Interface mutations in a nanobody designed against IscA

The target was the Fe-S cluster assembly iron-binding protein IscA from Propionibacteriales: MFSQFSQGAILLALTSNAALVIQSLTNSPDLPGSAGLRITALPEDQQSLSLAVAPEPAAGDTVVEEQGARVFLEPSASSMLDQMVLDAEVDAQGSVQFFLGTQSGGPSPSDDGAPA

The starting binder was a nanobody (VHH): QVQLQESGGGLVQPGGSLRLSCAASGFTISNSGMSWVRQAPGEGREWVSYITAFKGVKYYARSVKGRFTIARDNVKNTLYLLMDSLKSDDTAVYYCARFENSPDLSEIKIHWGQGTQVTVSS

Computed backbone of the complex, before any changes:
């Protein structure tokens, strides 16, 4: 039985929105079924993440697979993103923005805390 | 050049309230995904709250939901974290962060502030 390595068991999580966006980016007939979104930390400033579609994980990558989406985390990105949630927002024109969020995942209720 | 400057931290008793500010320069806050992140002594960074760039949808960690409110003031170009019902577990350095996505989505830059200390102690 493969253990999840007891130390650092909490990995990057994906919201439903992020998973759908990642599936749309990686679910192409030109790509193998193992394709995913590879995230690397840019080494010179450590304040940037590079995102690219990859056909498979590279050696040493941490694989996060949720909701039909695959994310491959290069080791420095894995440590940077540990215990975080990747989320995405798409506007009416189809523009996408990724961002990092809370470990509790999911969007807040749609501001329906205002009583009638 | 992008700059983020937090303020408003301090010492407060349990159950108290604080408002943190993050003054932004070098970009327009309403066009950016923004977040609050905290780090307690000896712990990793914990994302507390974030607000999306386009629709302004607000997200909160379960540990702070119902007690904390994120808000943007587009006139002052300032992000706020309104903290109520503070607990000792909220003691941390609080950082604001900005996410800048390149147009082709090949890169996300994360801009960090310098942090402001919040201490909740009797």
């Amino acid at each position: 039985m493969f253990s999840q390595f007891s130390q650092g068991a909490i990995l990057l999580a994906l919201t439903s929105n992020a998973a759908l966006v990642i599936q749309s980016l990686t679910n192409s007939p030109d790509l193998p079924g193992s394709a995913g979104l590879r995230i690397t930390a840019l080494p010179e400033d450590q304040q940037s993440l590079s995102l690219a579609v990859a056909p498979e994980p590279a050696a040493g990558d941490t694989v996060v697979e949720e909701q039909g989406a695959r994310v491959f985390l290069e080791p420095s990105a894995s440590s940077m993103l540990d215990q975080m949630v990747l989320d995405a927002e798409v506007d009416a024109q189809g523009s996408v923005q990724f961002f990092l969020g809370t470990q509790s995942g999911g969007p807040s209720p749609s501001d329906d805390g205002a009583p009638a | 050049q992008v700059q983020l400057q937090e303020s408003g931290g301090g010492l407060v008793q349990p159950g108290g309230s604080l408002r943190l500010s993050c003054a932004a320069s070098g970009f327009t806050i309403s066009n950016s995904g923004m977040s609050w992140v905290r780090q307690a002594p000896g712990e990793g960074r914990e994302w507390v709250s974030y607000i999306t760039a386009f629709k302004g949808v607000k997200y909160y960690a379960r540990s702070v939901k119902g007690r904390f409110t994120i808000a943007r003031d587009n006139v002052k170009n300032t992000l706020y974290l309104l903290m109520d019902s503070l607990k000792s577990d909220d003691t941390a350095v609080y950082y604001c962060a900005r996410f800048e996505n390149s147009p082709d989505l090949s890169e996300i830059k994360i801009h960090w502030g310098q942090g402001t200390q919040v201490t909740v102690s009797s």

The site lay mainly on two stretches of target strand. The nanobody's CDR3 paired backbone to backbone with target Gln47, Leu49 and Leu51 and reached across to Val96 through Leu100, while CDR2 gathered around target Glu89. Residues are numbered sequentially along each chain, not by an antibody scheme. All structures and binding effects described here were computed, not measured.

The first mutant combined Y59E and N101L. Binder Tyr59 had hydrogen-bonded to target Asp87 and rested against Gly106 and Pro107, and binder Asn101 had touched target Gln97 and bonded to the Phe98 backbone. Predicted binding was weaker than for the starting design, and no reliable complex emerged. Glutamate may have been repelled by Asp87, and a leucine side chain cannot form hydrogen bonds, so either could have been responsible.

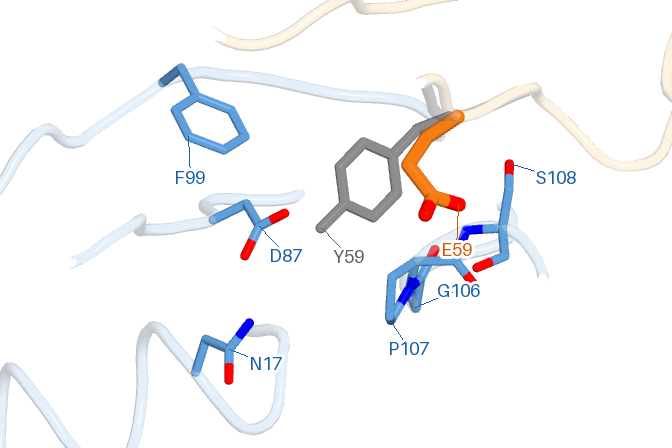
Y59E near target Asp87, Gly106 and Pro107, with the old side chain gray, the new one orange and target residues blue. The close-ups each come from a single predicted structure, whose polar contacts are dashed; only those that persist from model to model count as bonds in the text.

S106M and I108D altered the paired stretch of CDR3, where Ser106 bonded to the backbone of target Leu51, and Ile108 bonded to that of Leu49 while leaning on Leu51. The pair was computed to be unfavorable. Its placement was uncertain, but a charge among the target's leucines would plausibly be costly.

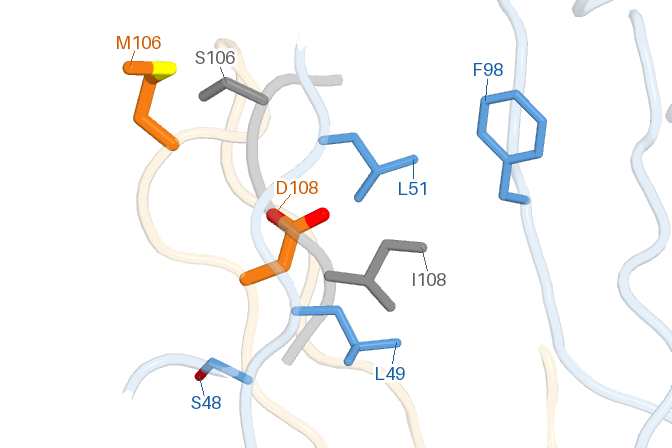
S106M and I108D beside target Leu49, Leu51 and Phe98.

K109V replaced a CDR3 lysine that only grazed target Gln47 and Ser48. This mutant was predicted to bind more tightly and became the best design so far. Val109 merely brushed Ser48, while binder Tyr50 lost contact with target Phe99 and binder Tyr59 lost its bond to Asp87, so the contacts did not explain the gain. Valine's preference for extended backbones may have steadied the CDR3 strand.

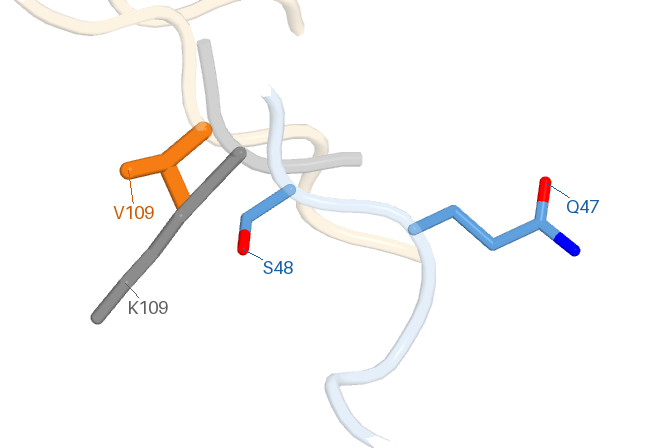
K109V next to target Gln47 and Ser48.

On that background, K55Y changed a lysine that met target Glu89 through packing and a backbone hydrogen bond, and L105D changed a leucine lying against target Val96 and Phe98. Predicted binding was much weaker, with no dependable model of the complex. A likely cost was stripping water from aspartate at a nonpolar patch, although the two mutations were not separated.

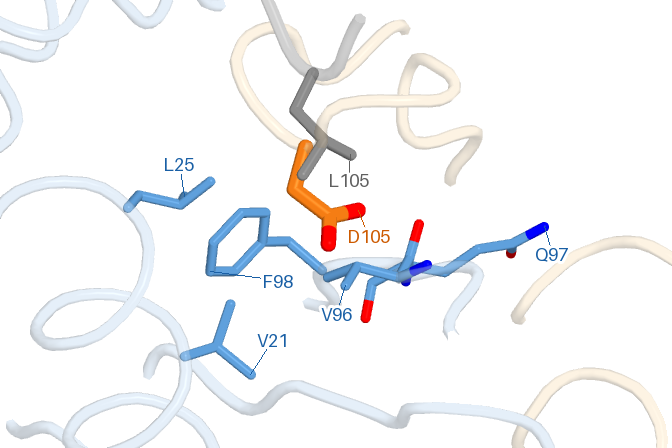
L105D among target Leu25, Val96 and Phe98.

F99E and I110V came next. Binder Phe99 had packed against the target's own Phe99 and Leu100, whereas binder Ile110 made only glancing contacts, including with target Gln47 and Met80. The combination was computed to be strongly unfavorable. New contacts could not be assigned, but trading a packed ring for a carboxylate seemed the more disruptive change.

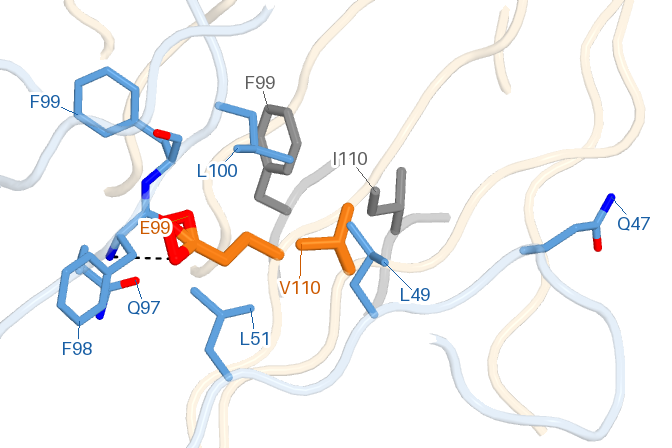
F99E and I110V with target Gln47, Leu49, Phe99 and Leu100.

F54Y was paired with N101T. Binder Phe54 had covered target Glu89, Val90, Asp91 and Gln97, and binder Asn101 had contacted Gln97 and the Phe98 backbone. Predicted binding was much stronger, and both mutations joined K109V in the best design so far. Tyr54 kept the same partners. Thr101 retained the bond to Phe98, packed against that residue and added a backbone hydrogen bond to Gln97. Binder Tyr50 gained contact with target Phe99 and Leu100, while binder Trp47 lost its packing against Thr102. The new contacts suggested a closer fit for threonine, though neither mutation could be credited alone.

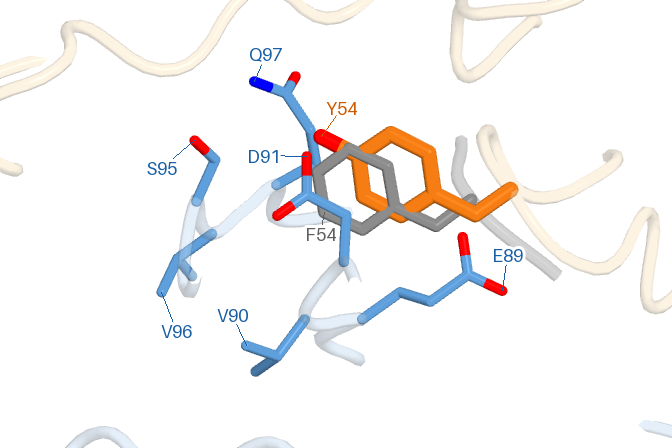
F54Y against target Glu89, Val90, Asp91 and Gln97.

K55P and Y59F both fell in CDR2. The Lys55 backbone had bonded to target Glu89, and Tyr59 now lay against target Val85, Gly101 and Gly105 through Pro107, with a hydrogen bond to the Thr102 backbone. The mutant was predicted to bind far more weakly and could not be placed reliably. Proline lacks the amide hydrogen that Glu89 probably accepted, and phenylalanine lacks tyrosine's hydroxyl.

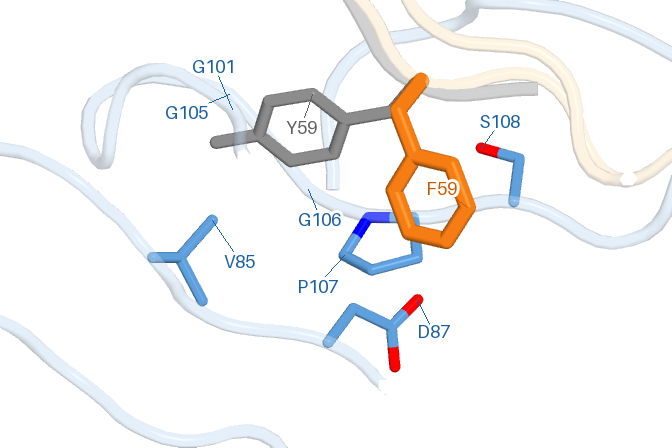
Y59F near target Val85, Asp87, Gly101 and Pro107.

T101N restored asparagine opposite target Gln97 and Phe98, and the accompanying I108L reshaped a side chain nestled among target Leu49, Leu51 and Phe98. Together they were computed to be highly unfavorable. Asn101 lacked the backbone bond to Gln97, and Leu108 kept its strand pairing but packed only against Leu51. Binder Trp47, Tyr50 and Glu107 also lost contacts. Side chains that branch close to the backbone may have fitted better at one or both positions.

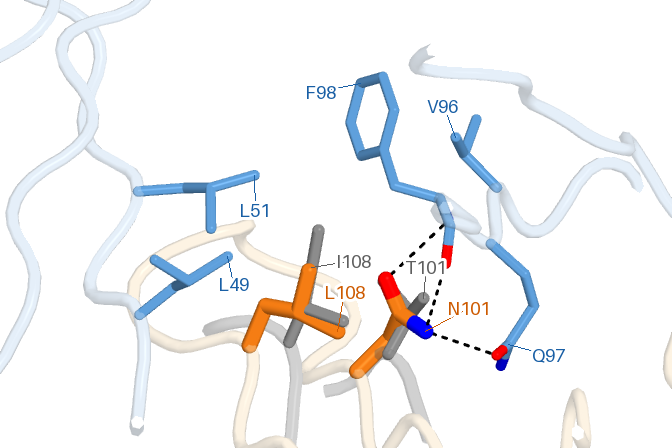
T101N and I108L with target Leu49, Leu51, Gln97 and Phe98.

Another mutant carried T52N and F99I. Binder Thr52 had hydrogen-bonded to target Glu89 and touched target Phe99, which, along with Leu100, also supported binder Phe99. Predicted binding was far weaker, and the arrangement of the complex was unresolved. Either mutation could have disturbed the packing around the target's ring.

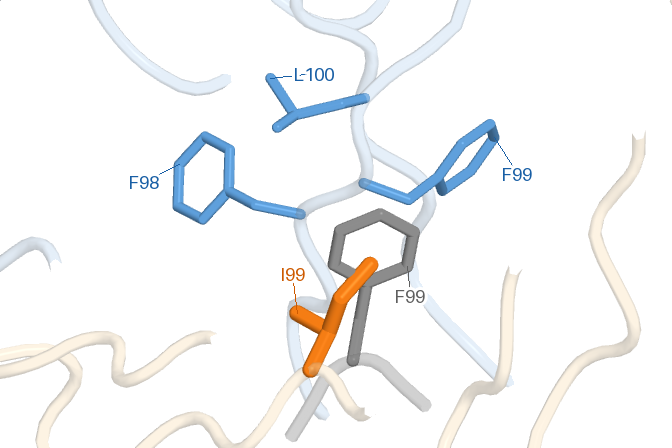
F99I facing target Phe98, Phe99 and Leu100.

F99I was then made alone, removing the ring that met target Phe99 and Leu100. It too was predicted to bind much more weakly, with no trustworthy binding mode, so T52N was not needed for such a loss. Hydrophobicity alone was apparently no substitute for a broad, flat ring.

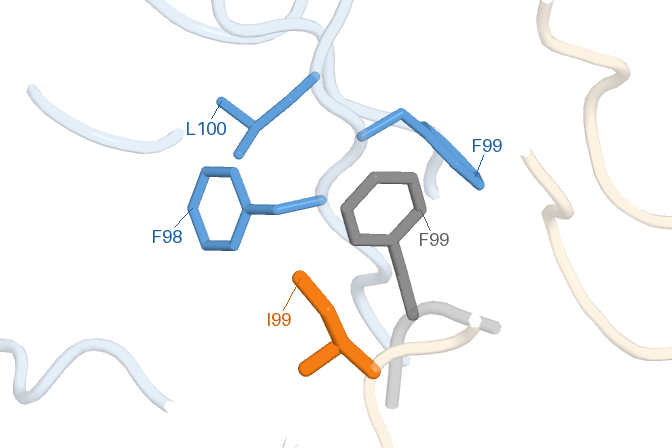
The single mutation F99I beside target Phe98, Phe99 and Leu100.

L105F and S106T enlarged neighboring CDR3 residues. Leu105 had touched target Leu25 and Val96, and Ser106 had paired with the Leu51 backbone. The computed effect was strongly unfavorable. No dependable structure resulted, but the loop may have had little room for added bulk.

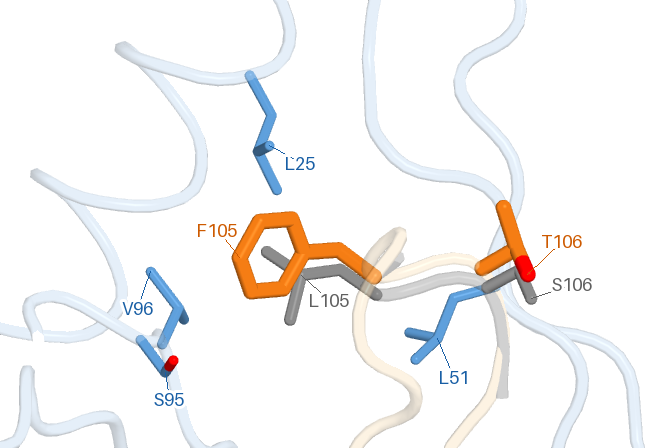
L105F and S106T near target Leu25, Leu51 and Val96.

E107W replaced a binder glutamate that lay against target Ser48 and hydrogen-bonded to it. Predicted binding became much weaker, leaving the new contacts undetermined. The large indole probably could not reproduce this polar contact and may have crowded the paired strands.

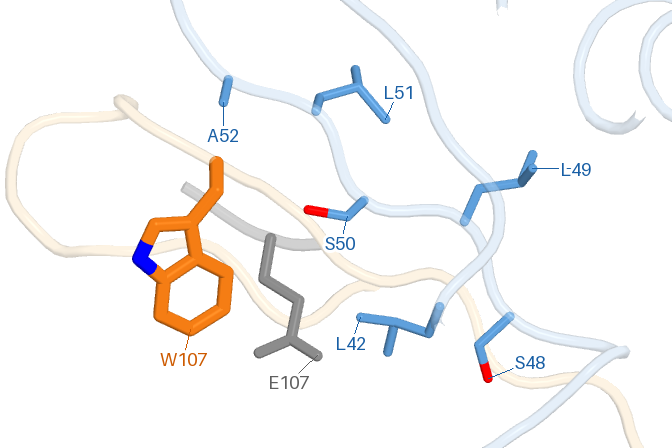
E107W alongside target Leu42, Ser48 and Ser50.

I108L was next combined with V109P. Binder Ile108 had packed with target Leu49, Leu51 and Phe98, while Val109 only skimmed Gln47 and Ser48. This mutant was predicted to bind far more weakly and had no well-defined position on the target. Proline tends to interrupt strands, but I108L, now present in two unfavorable pairs, may also have contributed.

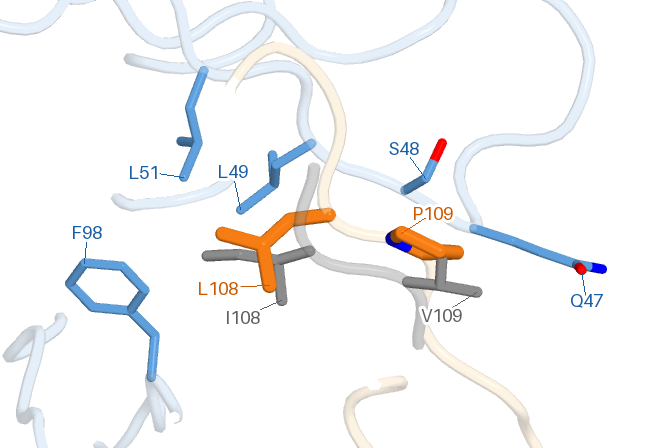
I108L and V109P opposite target Ser48, Leu49, Leu51 and Phe98.

S106L changed only the binder serine that paired with target Leu51. It was computed to be very unfavorable, and no reliable complex was obtained. A backbone bond does not by itself explain a side-chain preference. Methionine, threonine and leucine are all larger than serine, however, which suggested limited space or a constrained loop shape.

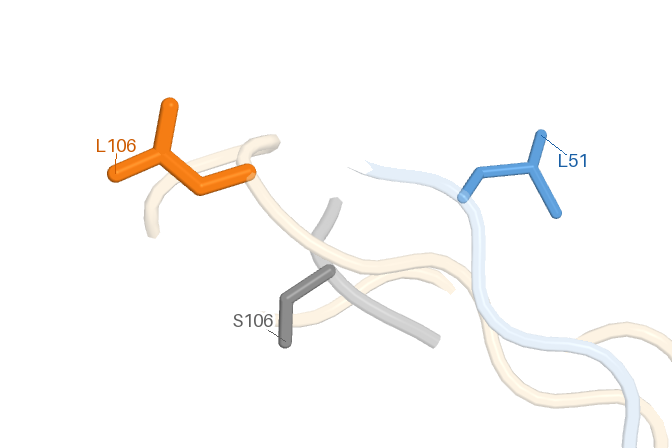
S106L next to target Leu51.

Y54A removed the binder ring spanning target Glu89, Val90, Asp91 and Gln97, while K58V replaced a lysine in marginal contact with target Ser108 and Asp112. Predicted binding was much weaker. Ala54 scarcely reached Glu89, and Val58 had no consistent partner. Binder Ala53 also lost contact with target Phe99, and binder Lys55 lost its bond to Glu89, suggesting that the ring had helped seat the whole loop.

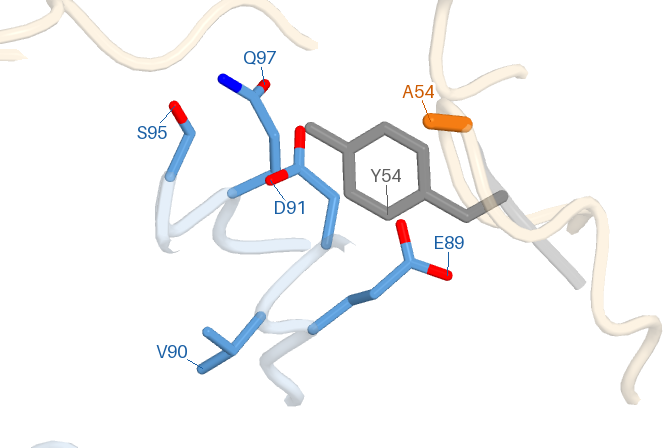
Y54A with target Glu89, Val90, Asp91 and Gln97.

K55Y was tried with Y59Q. Binder Lys55 had held target Glu89 through its backbone, and binder Tyr59 had contacted target Val85, Gly101, Thr102 and the following loop. The mutant was predicted to bind more tightly and became the best design so far. Tyr55 preserved the Glu89 interactions, while Gln59 made no lasting target contact, so the contacts left the gain unexplained. Tolerance of Tyr55 here pointed to L105D as the likelier liability in the earlier K55Y mutant.

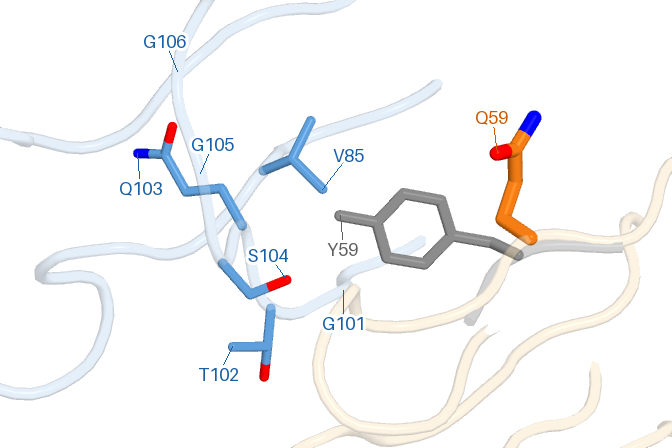
Y59Q near target Val85, Gly101, Thr102 and Gly105.

F99L and V109A made two CDR3 side chains smaller. Binder Phe99 had rested on target Phe99 and Leu100, and binder Val109 had lightly touched target Gln47 and Ser48. The pair was computed to be strongly unfavorable, and its position on the target was uncertain. Given the result for F99I alone, loss of the aromatic ring was the likelier cause, although alanine may also have loosened the strand.

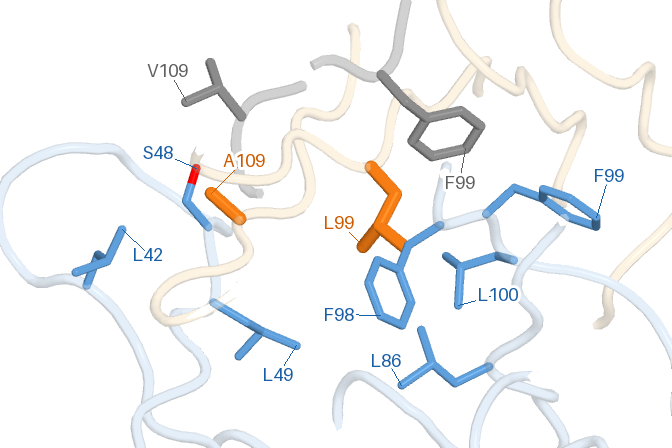
F99L and V109A with target Ser48, Leu49, Phe99 and Leu100.

G33V added a side chain in CDR1, where glycine had only just reached target Phe99. Predicted binding was weaker. Val33 did pack against that ring, but binder Glu46, Trp47 and Tyr50 lost packing with target Thr102, Gly101 and Asp87, respectively. The extra bulk may have nudged the neighboring surface away.

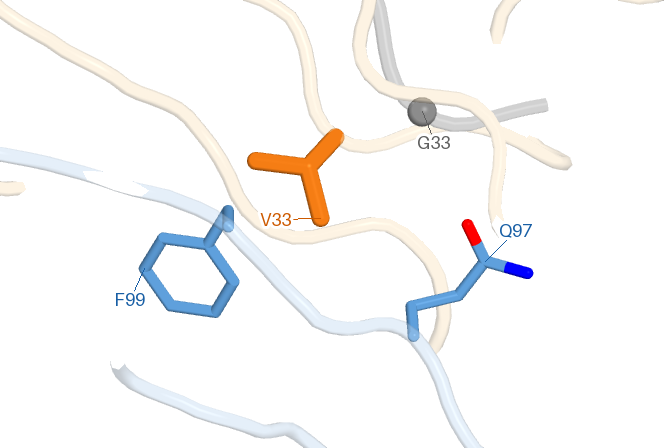
G33V beside target Gln97 and Phe99.

The best design overall carried F54Y, K55Y, Y59Q, N101T and K109V. It was predicted to bind much more tightly than the starting nanobody, and its interface was modelled with confidence. Its sequence was: QVQLQESGGGLVQPGGSLRLSCAASGFTISNSGMSWVRQAPGEGREWVSYITAYYGVKQYARSVKGRFTIARDNVKNTLYLLMDSLKSDDTAVYYCARFETSPDLSEIVIHWGQGTQVTVSS

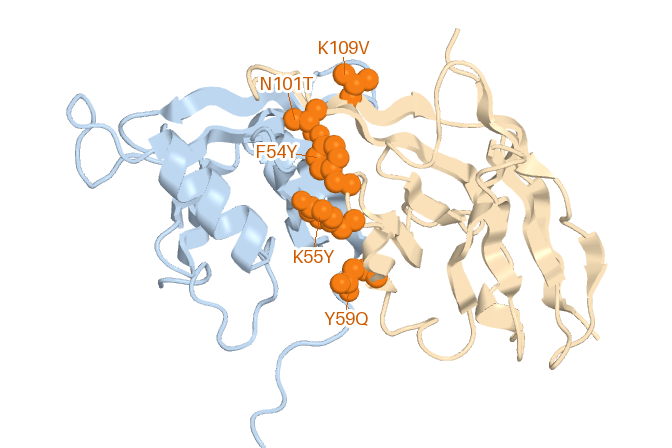
The whole final complex, with the target pale blue, the binder pale orange and the side chains that differ from the start as orange spheres.

Taken together, the predictions favored a CDR3 that paired as a strand with target Gln47, Leu49 and Leu51, using a small serine at binder position 106, glutamate at 107, isoleucine at 108 and 110, and a strand-forming valine at 109. Across the rest of that loop, they favored an aromatic ring at 99 against target Phe99 and Leu100, a compact hydrogen-bonding threonine at 101 beside target Gln97 and Phe98, and leucine at 105 against target Leu25 and Val96. In CDR2, Thr52 and the backbone of positions 53 to 55 held target Glu89, with tyrosines at 54 and 55, while binder Trp47 and Tyr50 covered target Leu100 and Gly101. Isoleucine at 99 and added bulk at 33, 106 or 107 were each computed to be unfavorable alone. Less certainly, because they were tested only in pairs, the predictions also argued against acidic side chains at the nonpolar positions 99, 105 and 108, proline at 55 or 109, leucine at 99 or 108, and removal of the ring at 54.